Biochemist: The target is carbon monoxide dehydrogenase subunit G: MEHTTTLTQHVNASPEKVWAVISDIPGSAGTLSGIESIQMLSEGPYGEGTRWKETRTMMGKQETVEMWVSQTDPPRSTTVKALQGGADYTTRFTLNDRDGGTDLTLTFGAEMINPSLISKVGMALFGKIGMSMTRKALSKDLAEIAAKAESL

The starting minibinder is: SEEKIKRLFELIDRLNKLAEKLEKADPKKDEKILKEMKKVFDEVEELKKSFGPGWDPFFEAFEITARMPLAR

Predicted starting complex, target first:
């Protein structure tokens, strides 16, 4: 069973400025209020294979998730993957020029890998709870990315 | 017992109703709704302590799907 959501945020800044914000993984702890900490696991500039651990608090519980860049096409698109608790998570950013600024689109998806019967029942019972909270957290992230890019 | 199972599913139902409100509500109400959801999550966590390890797969599924981690 798969859950997906798509959000678009208009940013009054060029795609290059927006890209600078989203690709600055170490700086994201200061940009995104939902992130408690970032631990880089790779060296070098942002690119395919860039890998980090990201810590957030979700409904009173702290979670640390390992993430990596699986595909990237600066400054137009990038895909981040994570594997946590038997589920694949994929986030794709797409940056499109609009009126001298950028339409920043985020697509987030979660898919269970070889789920047990209990896990399938869990997704059926709880999946909307998680997705609705995640959608709000991601919307807040997009607004903060926009604000940062516009300040550059 | 049957009482704790009934309570667990009442809490899950409450969370689903709050999630629906979150999707439909004015964004200005998001903080209030999320606070209510947190209270219910806290209650589920406390109730979980009364369940034996045979329920661990159920509660793990709850953690993965209801607290869905962010990736970006």
């Amino acid at each position: 069973m798969e859950h997906t959501t798509t959000l678009t945020q208009h940013v009054n800044a060029s795609p290059e400025k927006v890209w600078a914000v989203i690709s600055d993984i170490p700086g994201s702890a200061g940009t995104l209020s939902g992130i408690e900490s970032i631990q880089m696991l790779s060296e070098g500039p942002y690119g395919e294979g860039t890998r980090w651990k990201e810590t957030r608090t979700m409904m009173g519980k702290q979670e640390t998730v390992e993430m990596w860049v699986s595909q990237t096409d600066p400054p137009r698109s990038t895909t981040v993957k994570a594997l946590q608790g038997g589920a694949d998570y994929t986030t794709r950013f797409t940056l499109n020029d609009r009126d001298g600024g950028t339409d920043l689109t985020l697509t987030f998806g979660a898919e269970m890998i070889n789920p047990s019967l209990i896990s399938k029942v869990g997704m059926a019972l709880f999946g909307k709870i998680g997705m609705s909270m995640t959608r709000k957290a991601l919307s807040k992230d997009l607004a903060e990315i926009a604000a940062k890019a516009e300040s550059l | 017992s049957e009482e704790k199972i009934k309570r667990l599913f009442e809490l899950i139902d409450r969370l689903n109703k709050l999630a629906e409100k979150l999707e439909k509500a004015d964004p200005k109400k998001d903080e209030k709704i999320l606070k209510e959801m947190k209270k219910v999550f806290d209650e589920v966590e406390e109730l979980k302590k009364s369940f034996g390890p045979g329920w661990d797969p159920f509660f793990e599924a709850f953690e993965i799907t209801a607290r869905m981690p962010l990736a970006r």

Structural biologist: Every structure and every effect of a sequence change here is inferred from computer predictions, not measured.

Biochemist: Take binder alanine 19 to glutamate, leucine 22 to tyrosine and glutamate 45 to glutamine. The originals touch target Ile129, the Ser132/Met133/Lys136 patch and Lys61, respectively. Does this improve binding, or is it a liability?

Structural biologist: It's a large predicted liability, with no reliable docking. Charge beside target Ile129, crowding or a lost salt bridge could each be responsible.

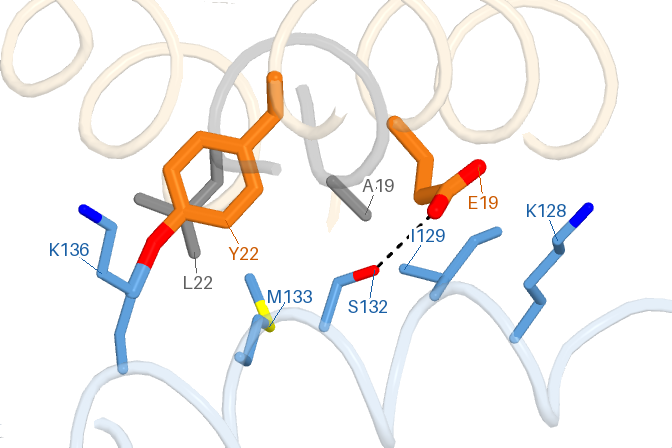
Alanine 19 to glutamate and leucine 22 to tyrosine near target Ile129 and Met133, with old side chains gray, new ones orange and target residues blue. Here and below, any dashes link polar atoms that lie close in one sampled model; the text follows the consensus of the predictions, so the two can differ.

Biochemist: Binder Glu63 pairs with target Lys61, Pro69 touches target Gln84 and Tyr89, and Ala71's backbone hydrogen-bonds to target Thr91. Are glutamate 63 to aspartate, proline 69 to alanine and alanine 71 to isoleucine likely to strengthen binding?

Structural biologist: No, probably neutral, so the parent stays. The binder shifts: Asp63 disengages, Ala69 meets target Met58, Met133 and Thr134, and Ile71 finds target Val65 and Tyr89. Gains may offset losses.

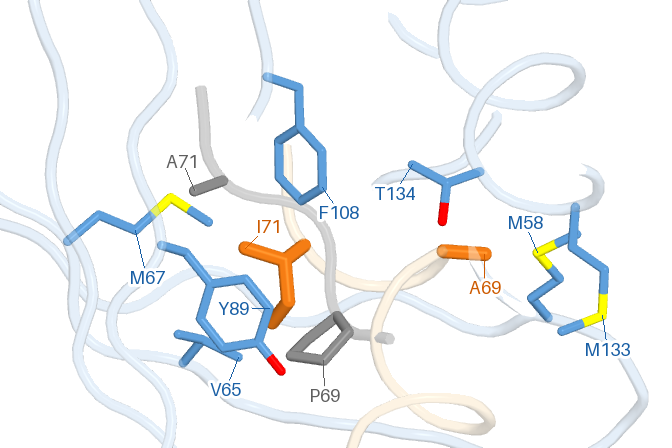
Alanine 71 to isoleucine and proline 69 to alanine, with target Met58, Val65 and Tyr89.

Biochemist: Binder Ala19, Leu22 and Phe41 together cover target Ile129 and Met133. Are alanine 19 to leucine, leucine 22 to glutamate and phenylalanine 41 to valine gain-of-affinity substitutions?

Structural biologist: No, predicted affinity falls sharply, and no convincing complex forms. This greasy patch may need the original close fit.

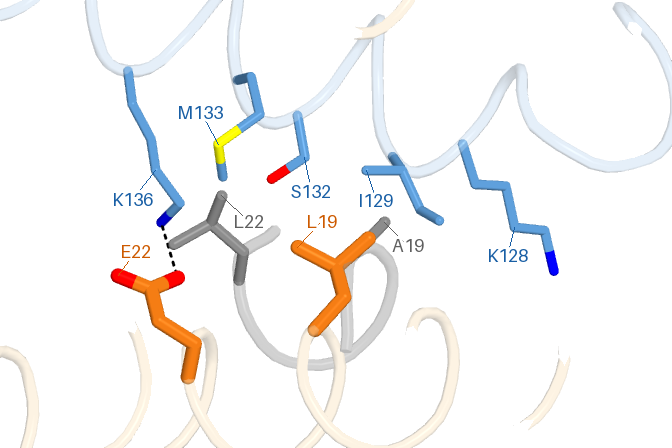
Alanine 19 to leucine and leucine 22 to glutamate, with target Ile129, Met133 and Lys136.

Biochemist: I'm thinking about leucine 15 to lysine, glutamate 45 to tryptophan and phenylalanine 58 to tryptophan, which currently contact target Ile129, Lys61 and Phe126, respectively. Worth it?

Structural biologist: Probably not; binding is predicted to fall steeply. The binder's placement becomes uncertain. Burying lysine against a hydrophobic surface is one plausible cost.

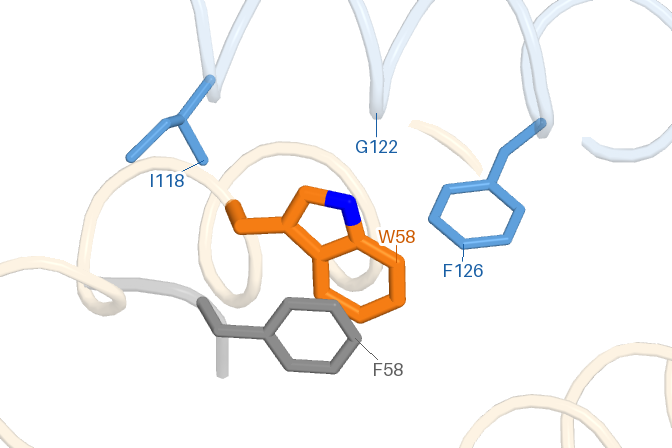
Phenylalanine 58 to tryptophan, with target Ile118, Gly122 and Phe126.

Biochemist: Binder Leu34 touches target Met59, Leu70 nestles by target Ala137 and Leu138, and Arg72 pairs with target Glu54. Do leucine 34 to valine, leucine 70 to glutamine and arginine 72 to tyrosine help or hurt?

Structural biologist: They hurt badly in the prediction. Val34 keeps its contact, but Gln70 and Tyr72 only graze the target, suggesting that the binder's tail loses its anchors.

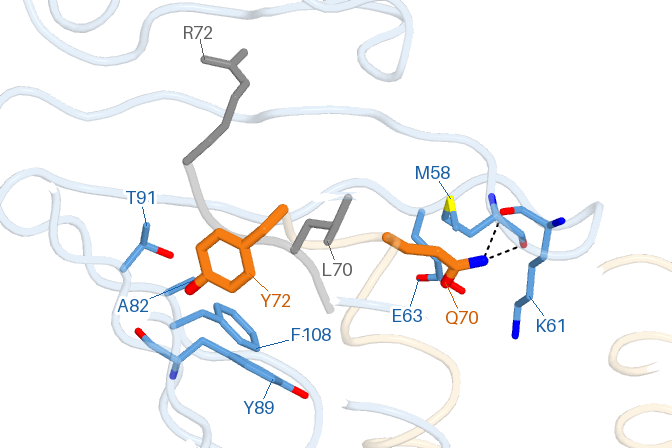
Arginine 72 to tyrosine and leucine 70 to glutamine near target Met58 and Thr91, with the old binder laid onto the new pose.

Biochemist: Are phenylalanine 62 to histidine, isoleucine 64 to tyrosine and leucine 70 to phenylalanine likely to strengthen binding? The originals meet target Phe126, Gly85 and the Ala137/Leu138 pocket, respectively.

Structural biologist: No, they probably weaken it. All keep those neighbors, and binder Phe70 adds target Met58 and Phe108. Polar contacts lost elsewhere may matter, but the cause is unclear.

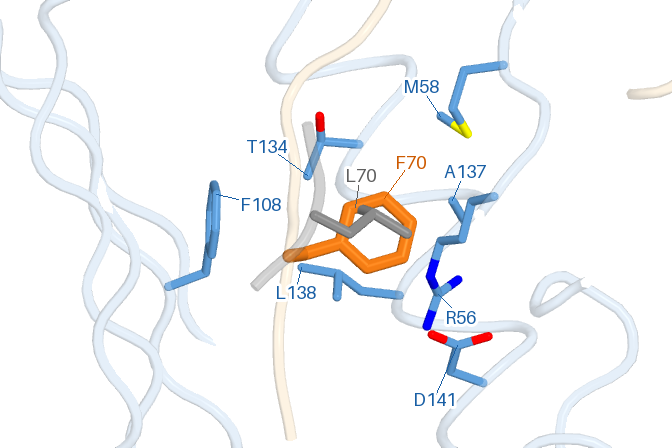
Leucine 70 to phenylalanine, with target Met58, Phe108 and Leu138.

Biochemist: Binder Glu23 touches target Ser132, Phe41 spans target Met59, Ile129 and Met133, and Phe58 meets target Phe126. Do glutamate 23 to asparagine, phenylalanine 41 to tyrosine and phenylalanine 58 to isoleucine gain affinity?

Structural biologist: No, predicted affinity drops. Binder Asn23 hydrogen-bonds to target Ser132, but Tyr41 retains only target Met59, and Ile58 hardly reaches the surface. Thinner hydrophobic coverage is the likely cost.

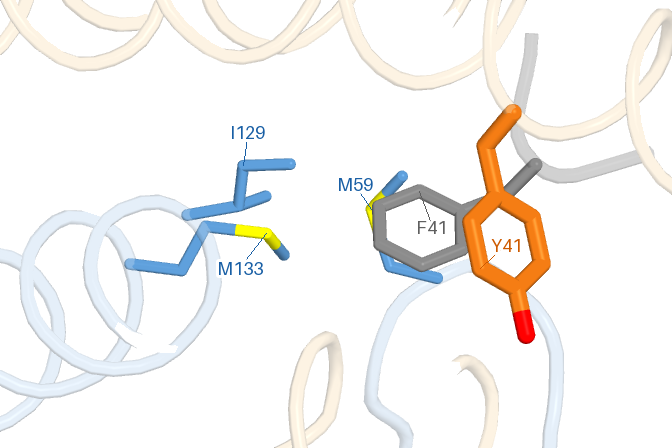
Phenylalanine 41 to tyrosine, with target Met59, Ile129 and Met133.

Biochemist: Are lysine 35 to glutamate and threonine 65 to alanine worth it? Binder Lys35 has no steady partner; Thr65 contacts target Gly122, Met123, Phe126 and Gly130.

Structural biologist: Not for binding; little change is expected, and the parent stays. Binder Glu35 remains free and Ala65 keeps only target Phe126, so threonine's extra contacts seem dispensable.

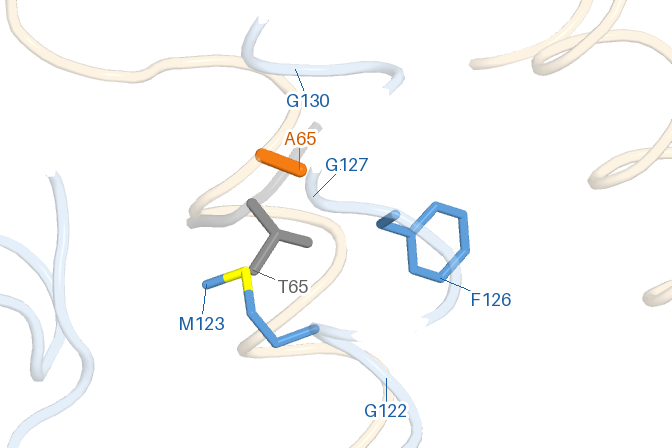
Threonine 65 to alanine, with target Gly122, Phe126 and Gly130.

Biochemist: Binder Pro57 touches target Ile118, and Arg67 hydrogen-bonds to the backbone of target Met58 and Met59. Are proline 57 to isoleucine and arginine 67 to tryptophan an improvement or a liability?

Structural biologist: A predicted liability. Both keep their neighbors, but binder Trp67 makes neither hydrogen bond, perhaps without enough compensation.

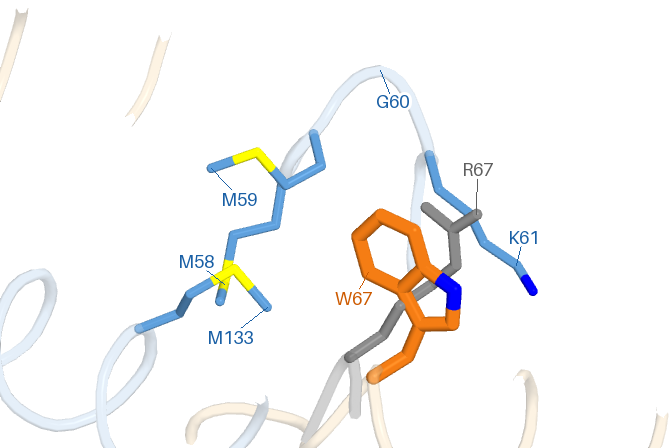
Arginine 67 to tryptophan, with target Met58, Met59 and Lys61.

Biochemist: Are phenylalanine 41 to tyrosine, aspartate 42 to glutamate and alanine 66 to threonine likely to strengthen binding? Binder Phe41 and Ala66 share target Ile129, while Asp42 brushes target Met59.

Structural biologist: No, they probably weaken it. Binder Thr66 holds its contact and Glu42 has none. Tyr41 again loses target Ile129 and Met133, hinting that its hydroxyl suits that patch poorly.

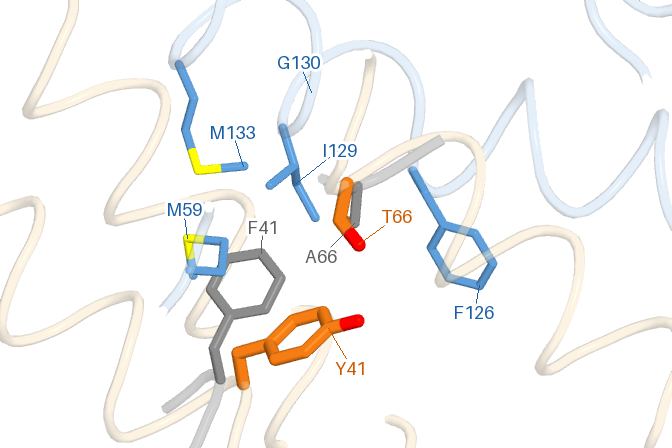
Alanine 66 to threonine and phenylalanine 41 to tyrosine, with target Ile129 and Met133.

Biochemist: Binder Lys38 and Phe41 lie against target Met59, and Arg72 pairs with target Glu54. Do lysine 38 to leucine, phenylalanine 41 to isoleucine and arginine 72 to asparagine raise affinity?

Structural biologist: No, modelled affinity falls a long way. Leu38 keeps its contact, but Ile41 reaches only target Met133, and Asn72 only target Ser28. Shorter side chains probably sacrifice both packing and the salt bridge.

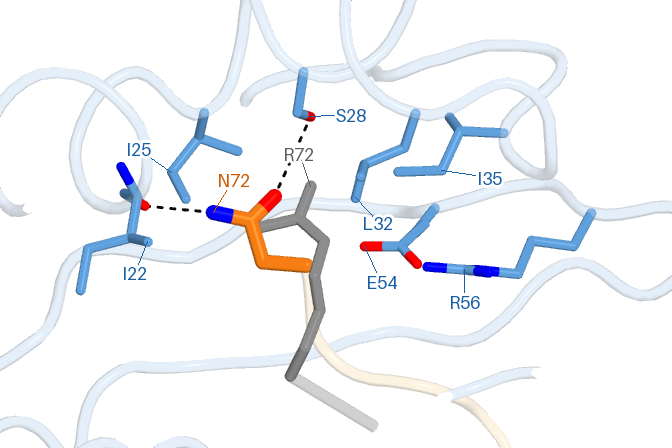
Arginine 72 to asparagine, with target Ser28, Leu32 and Glu54.

Biochemist: Are isoleucine 12 to tyrosine, threonine 65 to asparagine and proline 69 to methionine worth it? The first two originals touch target Phe126, the third target Gln84 and Tyr89.

Structural biologist: Probably not; a large loss is predicted, with no trustworthy binding arrangement. All three add bulk, so crowding is possible.

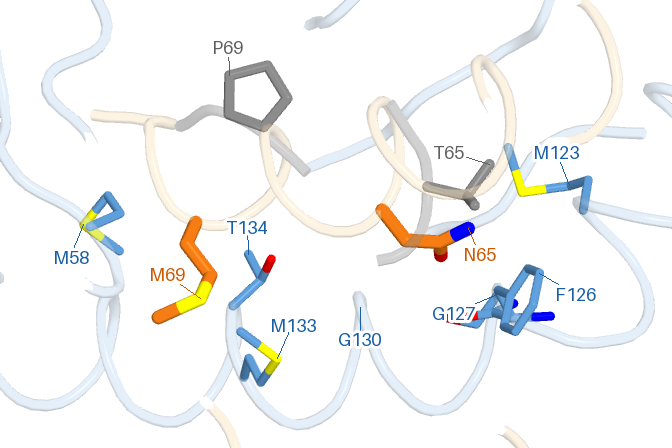
Threonine 65 to asparagine and proline 69 to methionine, with target Met58, Phe126 and Gly130.

Biochemist: Binder Ile64 touches target Gly85, while Arg67 bonds to the target backbone beside the like-charged Lys61. Do isoleucine 64 to tyrosine and arginine 67 to methionine help or hurt?

Structural biologist: They improve predicted binding, making this the parent. The binder shifts, and Tyr64 settles against target Ala87, Met112 and Met123, hydrogen-bonding to target His3 and the backbone of Ala110 and Glu111. Binder Met67 meets target Glu63 and Gln84. Tyr64 found no such site in the earlier variant, so it may depend on the accompanying substitution.

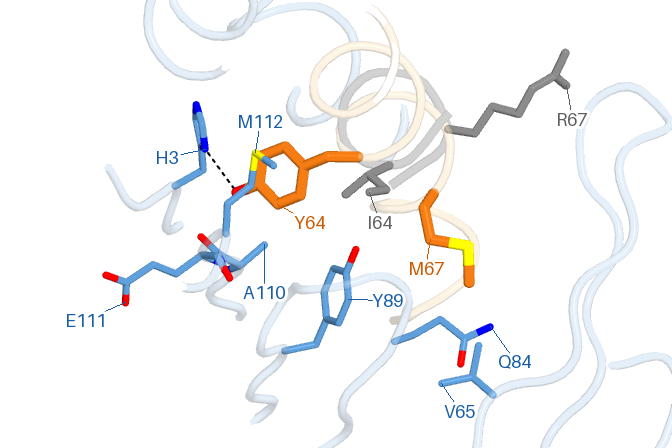
Isoleucine 64 to tyrosine and arginine 67 to methionine, with target His3, Gln84 and Met112.

Biochemist: Binder Ala25's backbone bonds to target Lys136, Glu36 is free, and Thr65 now touches target Phe126 and Ile129. Are alanine 25 to serine, glutamate 36 to glutamine and threonine 65 to alanine likely to strengthen binding?

Structural biologist: Yes, likely, and all three carry forward. Ser25 keeps the bond, Gln36 stays free, and Ala65 retains target Phe126. Binder Glu60 gains a hydrogen bond to target Ser119, but the contacts single out no substitution.

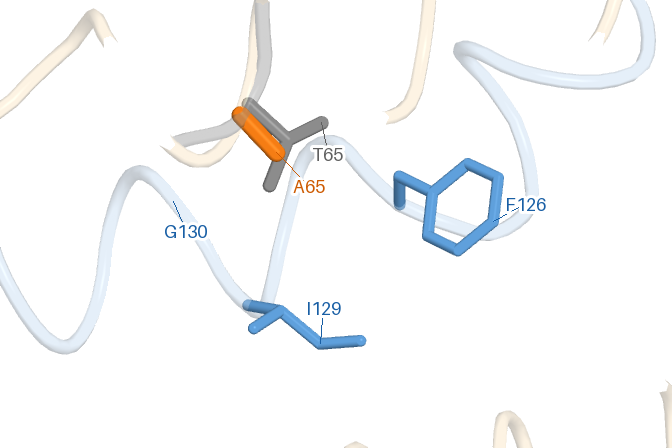
Threonine 65 to alanine, with target Phe126, Ile129 and Gly130.

Biochemist: Binder Glu23 now engages target Ser132 and Arg135, and binder Glu63 pairs with target Lys61. Are glutamate 23 to serine and glutamate 63 to lysine gain-of-affinity substitutions?

Structural biologist: No, predicted affinity drops sharply. Both salt bridges vanish, and binder Lys63 may be repelled by target Lys61.

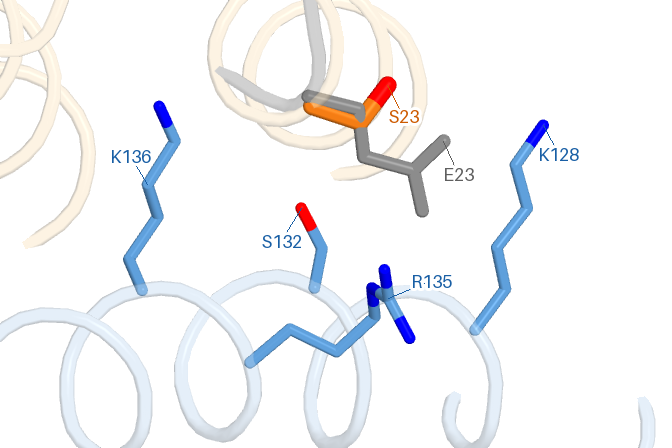
Glutamate 23 to serine, with target Ser132 and Arg135.

Biochemist: Are lysine 38 to leucine, glutamate 60 to tyrosine and leucine 70 to glutamate worth it? The originals contact target Met59, Met112/Ser119 and the Arg56-to-Glu63 stretch, respectively.

Structural biologist: Probably not; binding is predicted to fall greatly. Leu38 holds on, and Tyr60 trades target Ser119 for backbone bonds around target Gly86. Binder Glu70 keeps only target Met58 and Glu63, where like charges may repel.

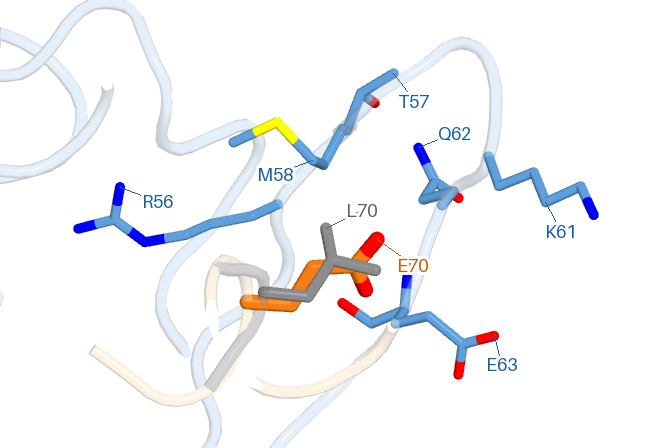
Leucine 70 to glutamate, with target Arg56, Met58 and Glu63.

Biochemist: Binder Glu23 pairs with target Arg135, Tyr64 bonds to target His3, and Arg72 now pairs with target Asp141. Do glutamate 23 to histidine, tyrosine 64 to isoleucine and arginine 72 to tryptophan help or hurt?

Structural biologist: They hurt predicted binding. Binder His23 disengages and Ile64 cannot make tyrosine's hydrogen bonds. Those losses probably outweigh Trp72's broad contact with target Phe93, Leu106 and Phe108.

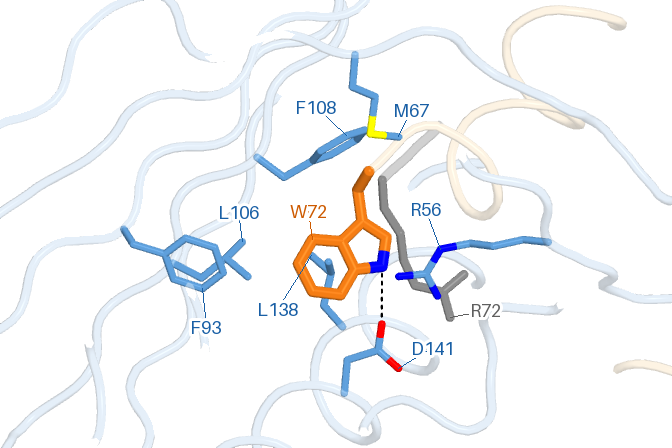
Arginine 72 to tryptophan, with target Phe93, Phe108 and Asp141.

Biochemist: Are glutamate 23 to aspartate, phenylalanine 62 to tyrosine and alanine 66 to leucine likely to strengthen binding? The originals meet target Ser132/Arg135, Phe126 and Lys61, respectively.

Structural biologist: Yes, likely; this becomes the parent. All keep their partners, with binder Asp23 preserving the salt bridge. Binder Met67 and Ala71 add target Tyr89 and Val65, respectively, perhaps reflecting a snugger tail.

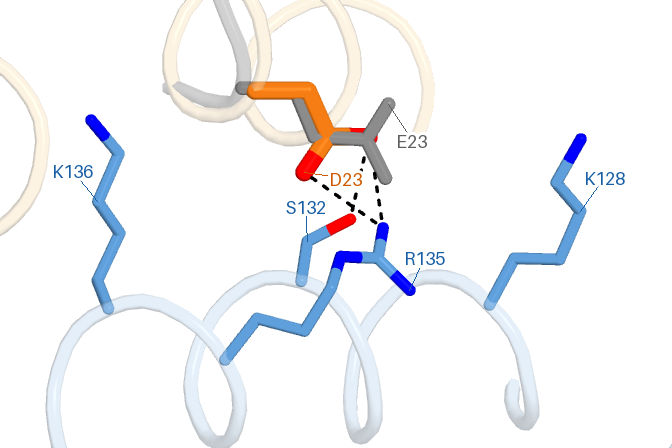
Glutamate 23 to aspartate, with target Ser132 and Arg135.

Biochemist: Binder Asn16 bonds to target Leu125's backbone, and Arg72 pairs with target Asp141. Do asparagine 16 to aspartate and arginine 72 to isoleucine gain affinity?

Structural biologist: No, predicted affinity is about unchanged, so the parent stays. Both polar links go, but binder Ile72 still lies against target Phe108, Ala137 and Leu138, which may suffice.

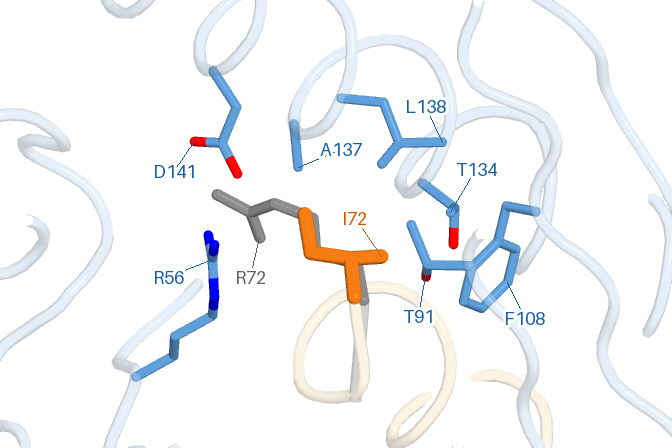
Arginine 72 to isoleucine, with target Phe108, Leu138 and Asp141.

Biochemist: Which design comes out best?

Structural biologist: The current parent, with a confidently modelled interface and far better predicted binding than the start: SEEKIKRLFELIDRLNKLAEKLDKSDPKKDEKILKQMKKVFDEVEELKKSFGPGWDPFFEAYEYALMMPLAR

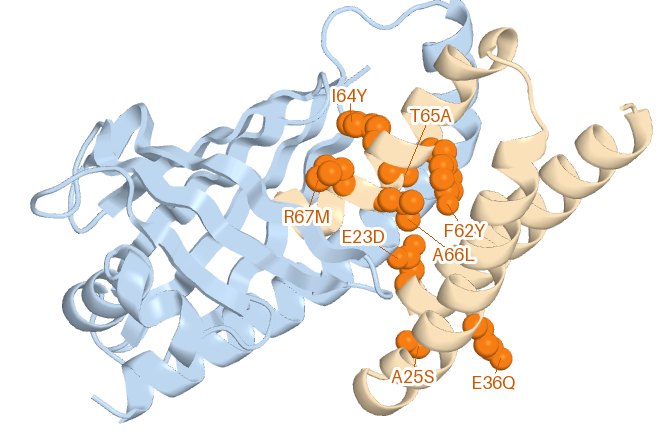
The final complex, with the target pale blue, the binder pale orange and side chains differing from the start as orange spheres.

Biochemist: What does this target want from a binder?

Structural biologist: The predictions favor hydrophobic coverage of target Phe126, Ile129 and Met133, supplied by binder Ile12, Leu15, Ala19, Leu22, Phe41 and Phe58. They favor Tyr64, alongside Met67, for packing and hydrogen bonds near target His3, and acidic residues at binder 23 and 63 facing target Arg135 and Lys61. Binder 65 can be small, 70 is best left as leucine, and 72 accepts arginine or isoleucine.

They argue against charge in the hydrophobic patch, replacing binder Phe41, polar residues at 70 and lysine at 63. Since substitutions always come in groups, each single-position preference remains an inference.